Scientist: What stands out on this target is an arginine, exposed on a helix with leucines and an isoleucine close by, so a partner there has to deal with charge and grease together. The target is a DNA polymerase from Alicyclobacillaceae, possibly just one domain of it: MNQKILDKRYRIYDIAKKYEAKNIRIFGSQLRGSERQNSDIDLIVEFGEPNLLDRIRMKHDLEEELGMSVDLLTDDSLHPLLRDEILSEAKPL
The binder is a 63-residue miniprotein, and its starting sequence is: SMTLQEALKAIEALLERLIAEGNDNYKEVDRRYNELYRKFKDGEIDPEEMADKILRIMEEAQQ

The predicted pose of the binder on its target:
């Protein structure tokens, strides 16, 4: 996992708490430590209520905090054919 | 046909654009999406139907 992201995990938890997002997980290049400059951070979260607007706001707050682009996903938005692979790779932050 | 993930990314981009433009129609887009998402989460519609309905919301918001 990218050390910069690990070092900021409690800030990420604080942002997630603001939007009532739970079960924050990371996957992809930032998990594997194979990131390039300007690589996206791939996160999966759970929201209790429908909240498209809050999802956008959370993404923007995370990008501001991390100085990196964030791809914020939810479990139920994953493509059915890729869902199991992504969820098996993903690790808790 | 567009996948659900593609449709979700598309409606997010539309919402971000409407907000940036100061177009208050983003409120109606958000409201309609949240109603649709509740039905999807409850199992009343499947992912293909959800994607189709998302595209309909987007089309109507740009008229």
């Amino acid at each position: 996992m990218n050390q910069k992201i690990l070092d900021k995990r409690y800030r990420i938890y604080d942002i997630a708490k603001k939007y009532e997002a739970k079960n924050i997980r990371i996957f992809g290049s930032q998990l594997r430590g194979s990131e390039r400059q300007n690589s996206d951070i791939d996160l999966i979260v759970e929201f209790g209520e429908p909240n498209l607007l809050d999802r956008i706001r959370m993404k923007h707050d995370l990008e501001e905090e991390l100085g990196m682009s964030v791809d914020l996903l939810t479990d139920d938005s994953l493509h059915p054919l890729l869902r199991d692979e992504i969820l098996s790779e993903a690790k808790p932050l | 046909s567009m996948t659900l993930q593609e449709a979700l990314k598309a409606i997010e981009a539309l919402l971000e654009r409407l907000i940036a433009e100061g177009n208050d129609n983003y409120k109606e887009v958000d409201r309609r999406y949240n109603e649709l998402y509740r039905k999807f989460k409850d199992g009343e519609i499947d992912p293909e139907e959800m994607a189709d309905k998302i595209l309909r919301i987007m089309e109507e918001a740009q008229q």

Colleague: Every structure and every verdict we discuss comes from computation, not from a bench measurement. The starting design has no dependable predicted placement on the target, so its contacts can't be read at first. I'll call the best design so far "the parent".

Scientist: Take E12G, in the binder's first helix. The old glutamate has no contact we can trust. If this substitution were made, would binding to the target suffer?

Colleague: Yes, it is predicted to suffer, so the parent stays as it is. The glycine has no readable contacts either. Glycine tends to loosen helices and offers no side chain, which may be the trouble.

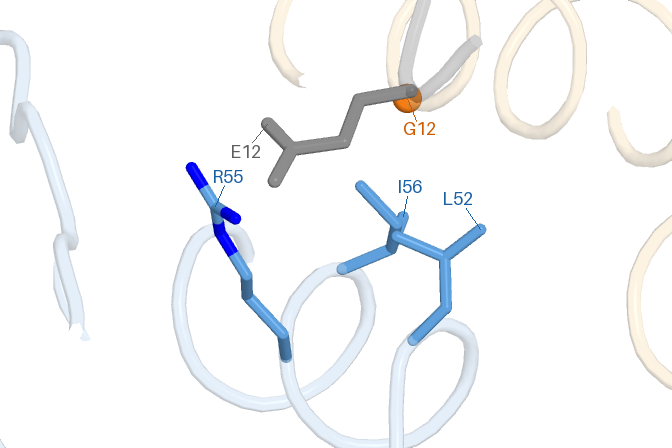
Close-up of E12G, with the old side chain gray, the new one orange and target residues L52, R55 and I56 blue. Here and below, any dashes link polar atoms that lie close in one sampled model; a bond that most other predictions lack is treated as absent in the text.

Scientist: Next, I11F in helix 1 together with D30L in helix 2. Neither old residue has a contact to rely on. If these were the only differences from the parent, would binding remain the same?

Colleague: No, the model expects it to decrease, and the parent is kept. F11 and L30 can't be placed reliably, so nothing shows which one hurts. Losing the negative charge at 30 is one possible cause.

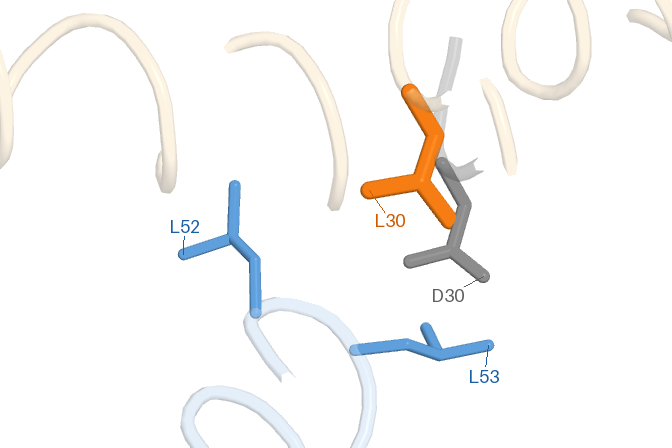
Close-up of D30L, with target residues L52 and L53.

Scientist: E16Y, one helical turn after position 12. Again, the glutamate's contacts are unresolved. What's the binding verdict?

Colleague: Unfavorable: weaker predicted binding, and the parent stands. Y16 has no clear contacts. The change swaps a negative charge for a bulky aromatic ring, and this spot may not welcome that.

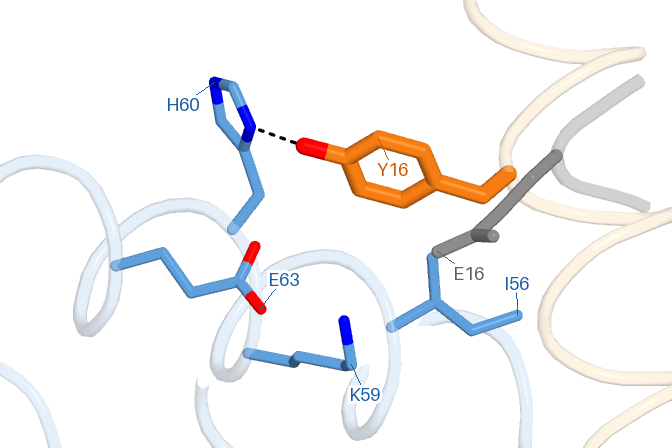
Close-up of E16Y, with target residues I56, K59, H60 and E63.

Scientist: Three at once: E12A in helix 1, with D30I and K41N in helix 2. None of the old side chains has a settled partner. Would binding suffer?

Colleague: Yes, a loss is predicted, and the parent remains. The new residues have no reliable contacts. All three substitutions remove a charge, which may matter on a target with charged residues, but the variant can't say which one counts.

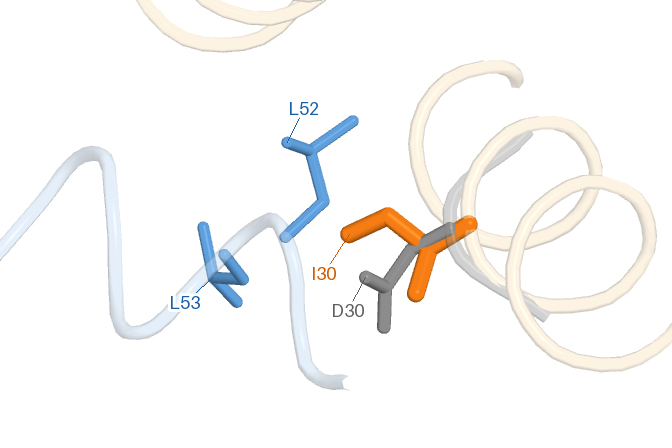
Close-up of D30I, with target residues L52 and L53.

Scientist: L4T and I19A, near the two ends of helix 1. Neither leucine nor isoleucine has a trustworthy contact. With only these changed, would binding remain the same?

Colleague: No, it is predicted to drop, so neither is carried forward. T4 and A19 show no dependable contacts. Both substitutions cut back greasy surface, which could weaken the binder's own packing or its grip on the target.

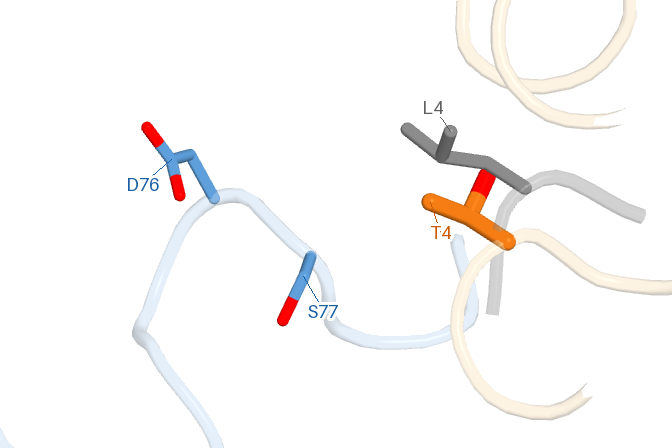
Close-up of L4T, with target residues D76 and S77.

Scientist: E12K, then, which reverses the charge at 12. The old contacts are still unknown. What's the verdict?

Colleague: Unfavorable: weaker binding is expected, and the parent is unchanged. K12 has no readable contacts, but a positive side chain would probably be unwelcome if it lies near the target's R55.

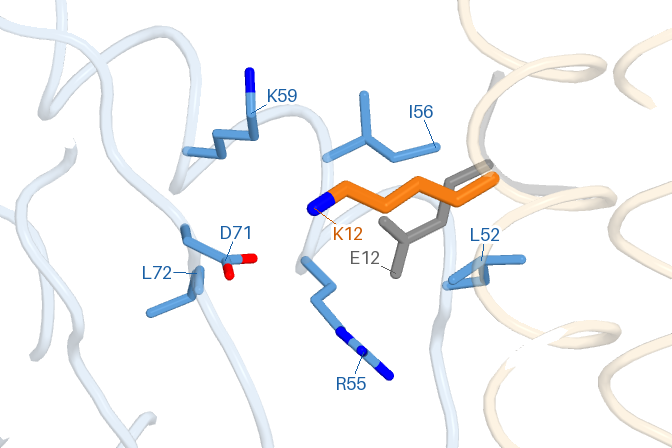
Close-up of E12K, with target residues L52, R55, I56, K59, D71 and L72.

Scientist: L15R, in the middle of helix 1, puts a long charged side chain where a greasy one was. The leucine has no contact we can trust. Would binding suffer?

Colleague: Yes, according to the prediction, and the parent keeps L15. R15 isn't placed reliably. If this side of the helix meets the target's greasy residues, a charge there would be costly.

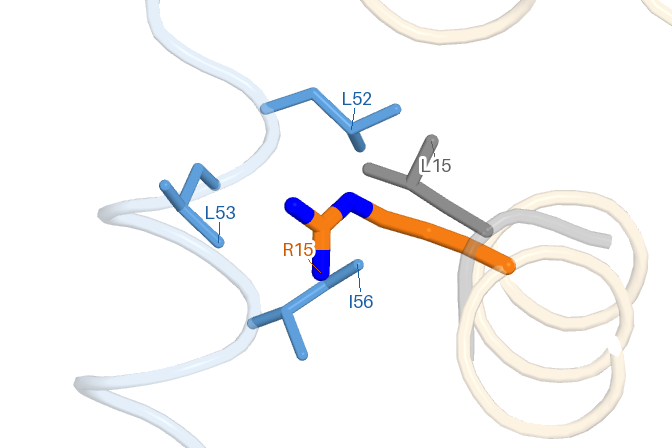
Close-up of L15R, with target residues L52, L53 and I56.

Scientist: K9Y, E12Q and E16K all fall along helix 1. The old residues' contacts are unresolved. If these were the only differences, would binding hold?

Colleague: No, it is predicted to decrease, and the parent stays. The new side chains have no clear contacts. The trio rearranges the helix's charges, a plausible cause, though no single substitution can be blamed.

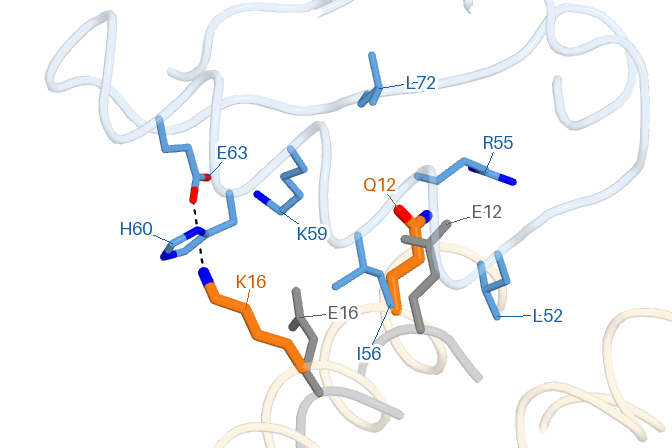
Close-up of E12Q and E16K, with target residues L52, R55, I56, K59, H60, E63 and L72.

Scientist: Back to position 15 with L15V, a smaller greasy side chain. The leucine's contacts are still unknown. What's the verdict?

Colleague: Favorable: stronger predicted binding, so V15 joins the parent. The valine now rests against the target's I56. Grease against grease suits that spot, but with no view of the old leucine, why valine does better is unclear.

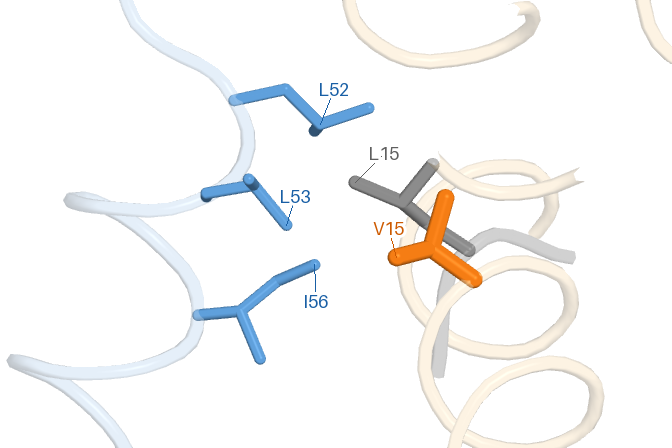
Close-up of L15V, with target residues L52, L53 and I56.

Scientist: L8I, two turns earlier in the helix. In this parent, L8 makes only slight contact with the target's R55 and S77. Would binding suffer?

Colleague: No, it is predicted to improve, and I8 is carried forward. Yet the isoleucine has the same slight contacts with R55 and S77, so they don't explain the gain.

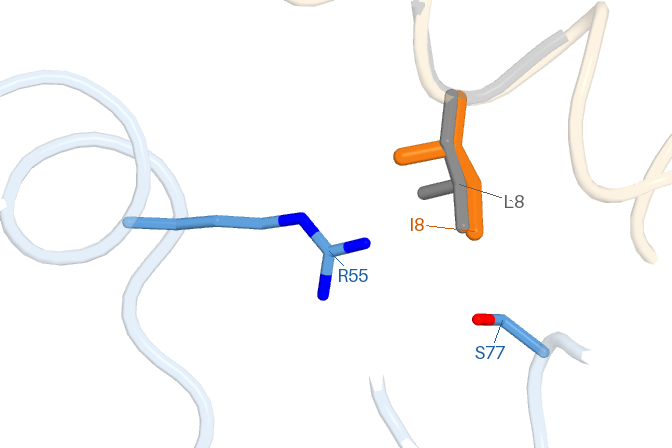
Close-up of L8I, with target residues R55 and S77.

Scientist: Q5A, Y37K and F40L together. Q5 lies against the target's L73. Y37 sits on P50 and D76 and hydrogen-bonds to D76, while F40 also rests on D76. Would binding remain the same?

Colleague: No, a large decrease is predicted, and all three are dropped. None of the new residues has a dependable contact. Two aromatic rings and a polar side chain disappear together, so the loss probably reflects missing contact surface, with no way to divide the blame.

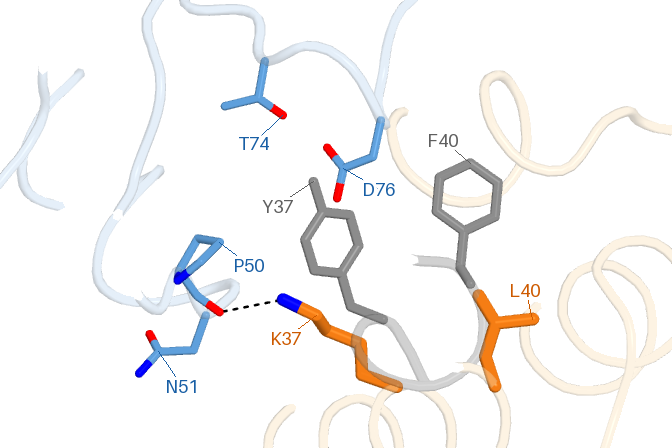
Close-up of Y37K and F40L, with target residues P50, N51, T74 and D76.

Scientist: E12S. The parent's E12 can now be read: it forms a salt bridge with the target's R55 and lies against I56. What's the verdict on losing that charge?

Colleague: Indifferent: no real change is predicted, and the parent keeps E12. S12 still touches I56, and the binder's I8 now rests on R55. That may make up for the lost salt bridge.

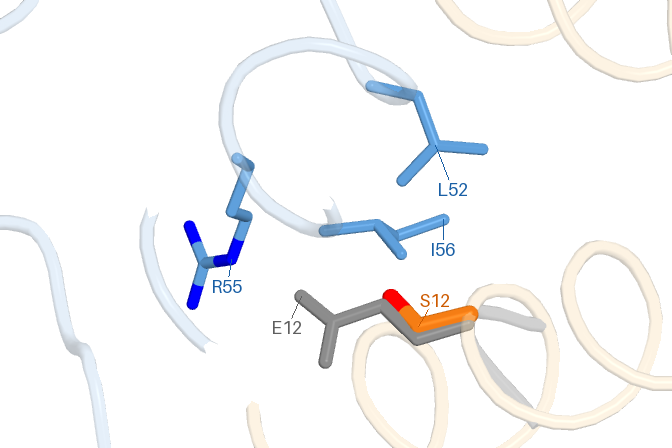
Close-up of E12S, with target residues L52, R55 and I56.

Scientist: K41R in helix 2, with M50L in helix 3. K41 has only light contact with the target's F47, G48 and D76, and M50 doesn't touch the target. Would binding suffer?

Colleague: No, it is predicted to improve greatly, and both substitutions enter the parent. R41 forms a salt bridge with D76, hydrogen-bonds to the backbone of G48 and lies on P50. L50 still touches nothing on the target. Q5 trades its contact with L73 for a hydrogen bond to the backbone of S77. The arginine's new contacts are the likelier reason, but the pair was never separated.

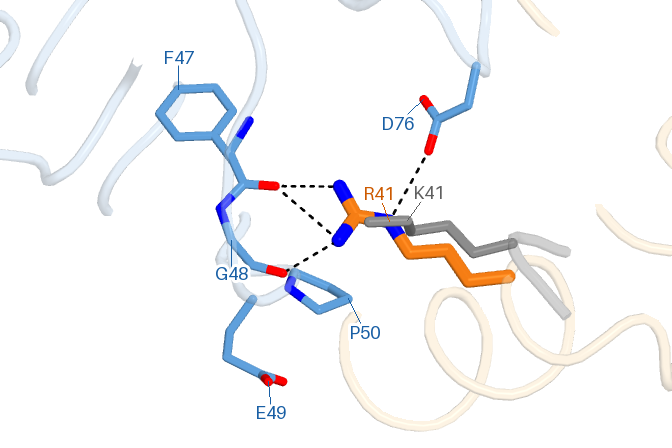
Close-up of K41R, with target residues F47, G48, E49, P50 and D76.

Scientist: E12Q with Y37R. E12 has its salt bridge with R55 and its contact with I56; Y37 lies on P50 and D76 and hydrogen-bonds to D76. Would binding remain the same?

Colleague: No, it is predicted to fall sharply, so the parent is unchanged. Q12 still reaches R55 and I56, now with a hydrogen bond to R55. R37 gains a salt bridge with D76 but comes close to R55, which is also positive. That repulsion may contribute. Nearby, R38 loses its salt bridge with E49 and R41 picks one up, so the blame stays shared.

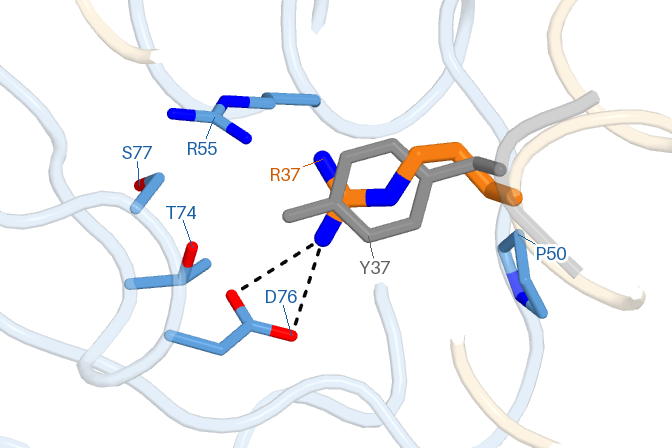
Close-up of Y37R, with target residues P50, R55, T74, D76 and S77.

Scientist: Y37L, with P47S and I57V in helix 3. Y37 has the contacts just described; P47 and I57 touch nothing on the target. What's the verdict?

Colleague: Favorable: stronger predicted binding, and all three are carried forward. L37 lies on P50, D76 and S77, giving up the tyrosine's hydrogen bond. S47 now touches H79, and V57 remains off the target. Q5 shifts its hydrogen bond to the backbone of H79 and reaches L82. Extra contact around S77 and H79 may help, but credit can't be assigned to one substitution.

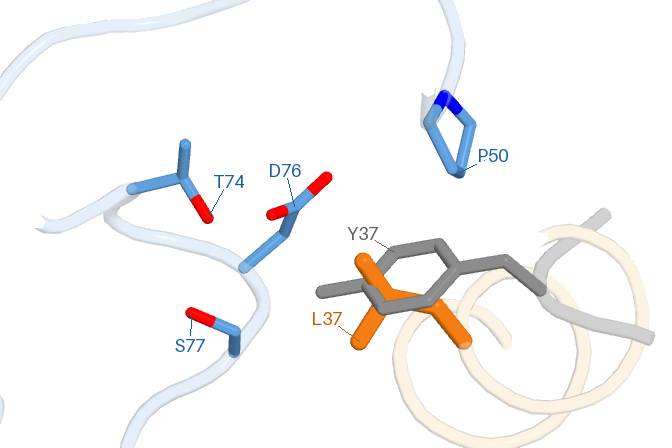
Close-up of Y37L, with target residues P50, T74, D76 and S77.

Scientist: E16M, Y26L and D30H. E16 lies on the target's I56 and H60 and hydrogen-bonds to H60. Y26 rests on L53. D30 also touches L53 and hydrogen-bonds to the backbone of L52 and L53. Would binding suffer?

Colleague: Yes, badly, by the prediction, and the parent stays. M16 keeps its two neighbors but not the hydrogen bond. L26 has only faint contact with L53. H30 switches its hydrogen bond to N51 while touching L52 and L53. Lost polar contacts and a lost aromatic ring could all contribute; the variant doesn't rank them.

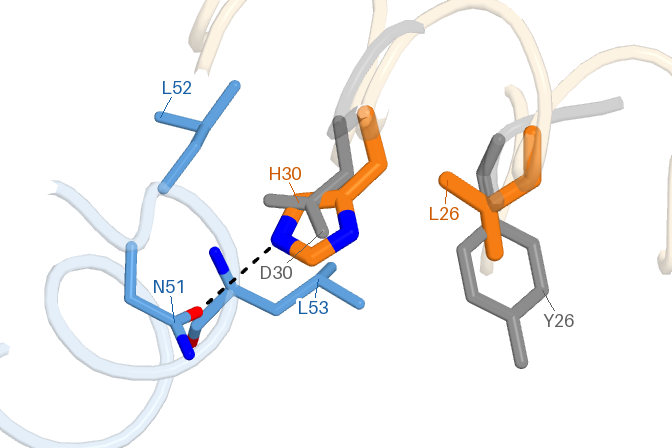
Close-up of D30H and Y26L, with target residues N51, L52 and L53.

Scientist: I8S. The isoleucine now lies against the target's S77. With only that changed, would binding remain the same?

Colleague: Yes, it is predicted to hold steady, and the parent keeps I8. S8 has just a light touch on S77, while L4 moves onto L78. That new greasy contact may offset the loss.

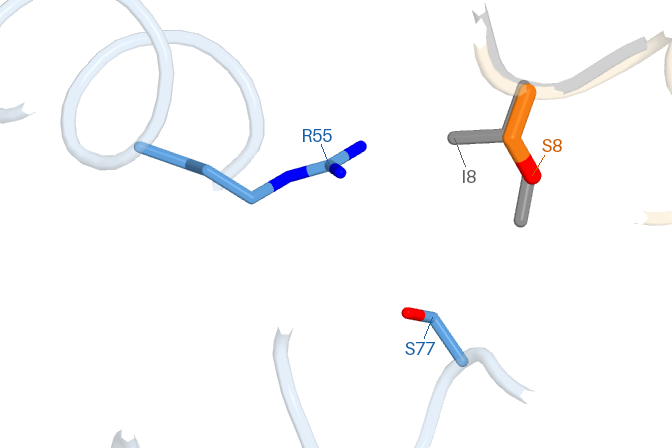
Close-up of I8S, with target residues R55 and S77.

Scientist: Y33R, in helix 2. Y33 lies against the target's L52. What's the verdict?

Colleague: Unfavorable: much weaker binding is predicted, and Y33 stays. R33 has no reliable contacts. Replacing an aromatic ring with a charge beside a leucine is the likely problem.

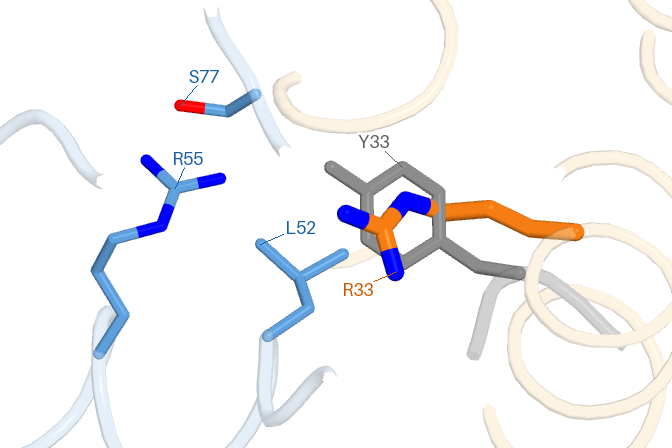
Close-up of Y33R, with target residues L52, R55 and S77.

Scientist: So which design comes out best overall?

Colleague: The parent that took in Y37L, P47S and I57V, on top of L15V, L8I, K41R and M50L. It is predicted to be far better than the start, with a confidently modelled interface. Its sequence is: SMTLQEAIKAIEALVERLIAEGNDNYKEVDRRYNELLRKFRDGEIDSEELADKILRVMEEAQQ

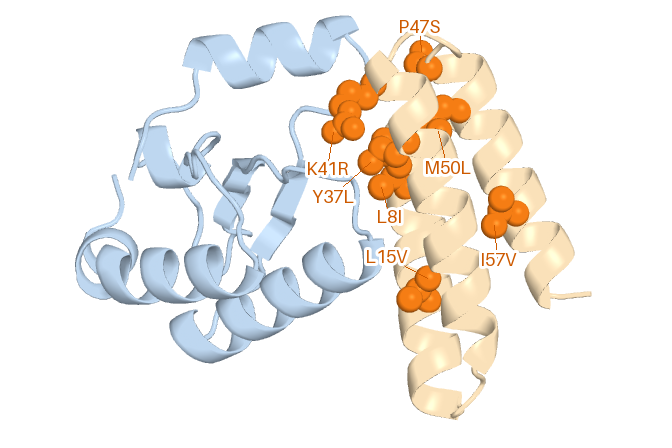
The whole final complex, target pale blue and binder pale orange, with side chains that differ from the start as orange spheres.

Scientist: What does this target want from a binder, then?

Colleague: The predictions favor a greasy strip with charges placed around it. On helix 1, V15 suits I56, while arginine at 15 is disfavored. E16 touches I56 and H60, and every replacement tried there did worse, though only tyrosine was tested alone. At 12, glutamate pairs with R55, but serine does about as well; glycine and lysine were disfavored in the starting design. Position 8 is tolerant, and K9 pairs with D71.

Scientist: And helix 2?

Colleague: Keep an aromatic at 33, against L52. Y26 on L53 and D30 on the backbone of L52 and L53 look worth keeping, although they were only changed in company. So does F40, which lies along D76, S77 and L78. At 37, leucine appears in a favored variant and lysine and arginine in disfavored ones, all alongside other substitutions. Positive charge seems to belong at 41, where arginine meets E49 and D76, and at 38, where R38 pairs with E49. N34, never varied, hydrogen-bonds to the backbone of N51 and L52. What to avoid is positive charge against the leucines and isoleucine or close to R55, and trimming several contact residues at once. Whether any of these designs really binds is still unknown.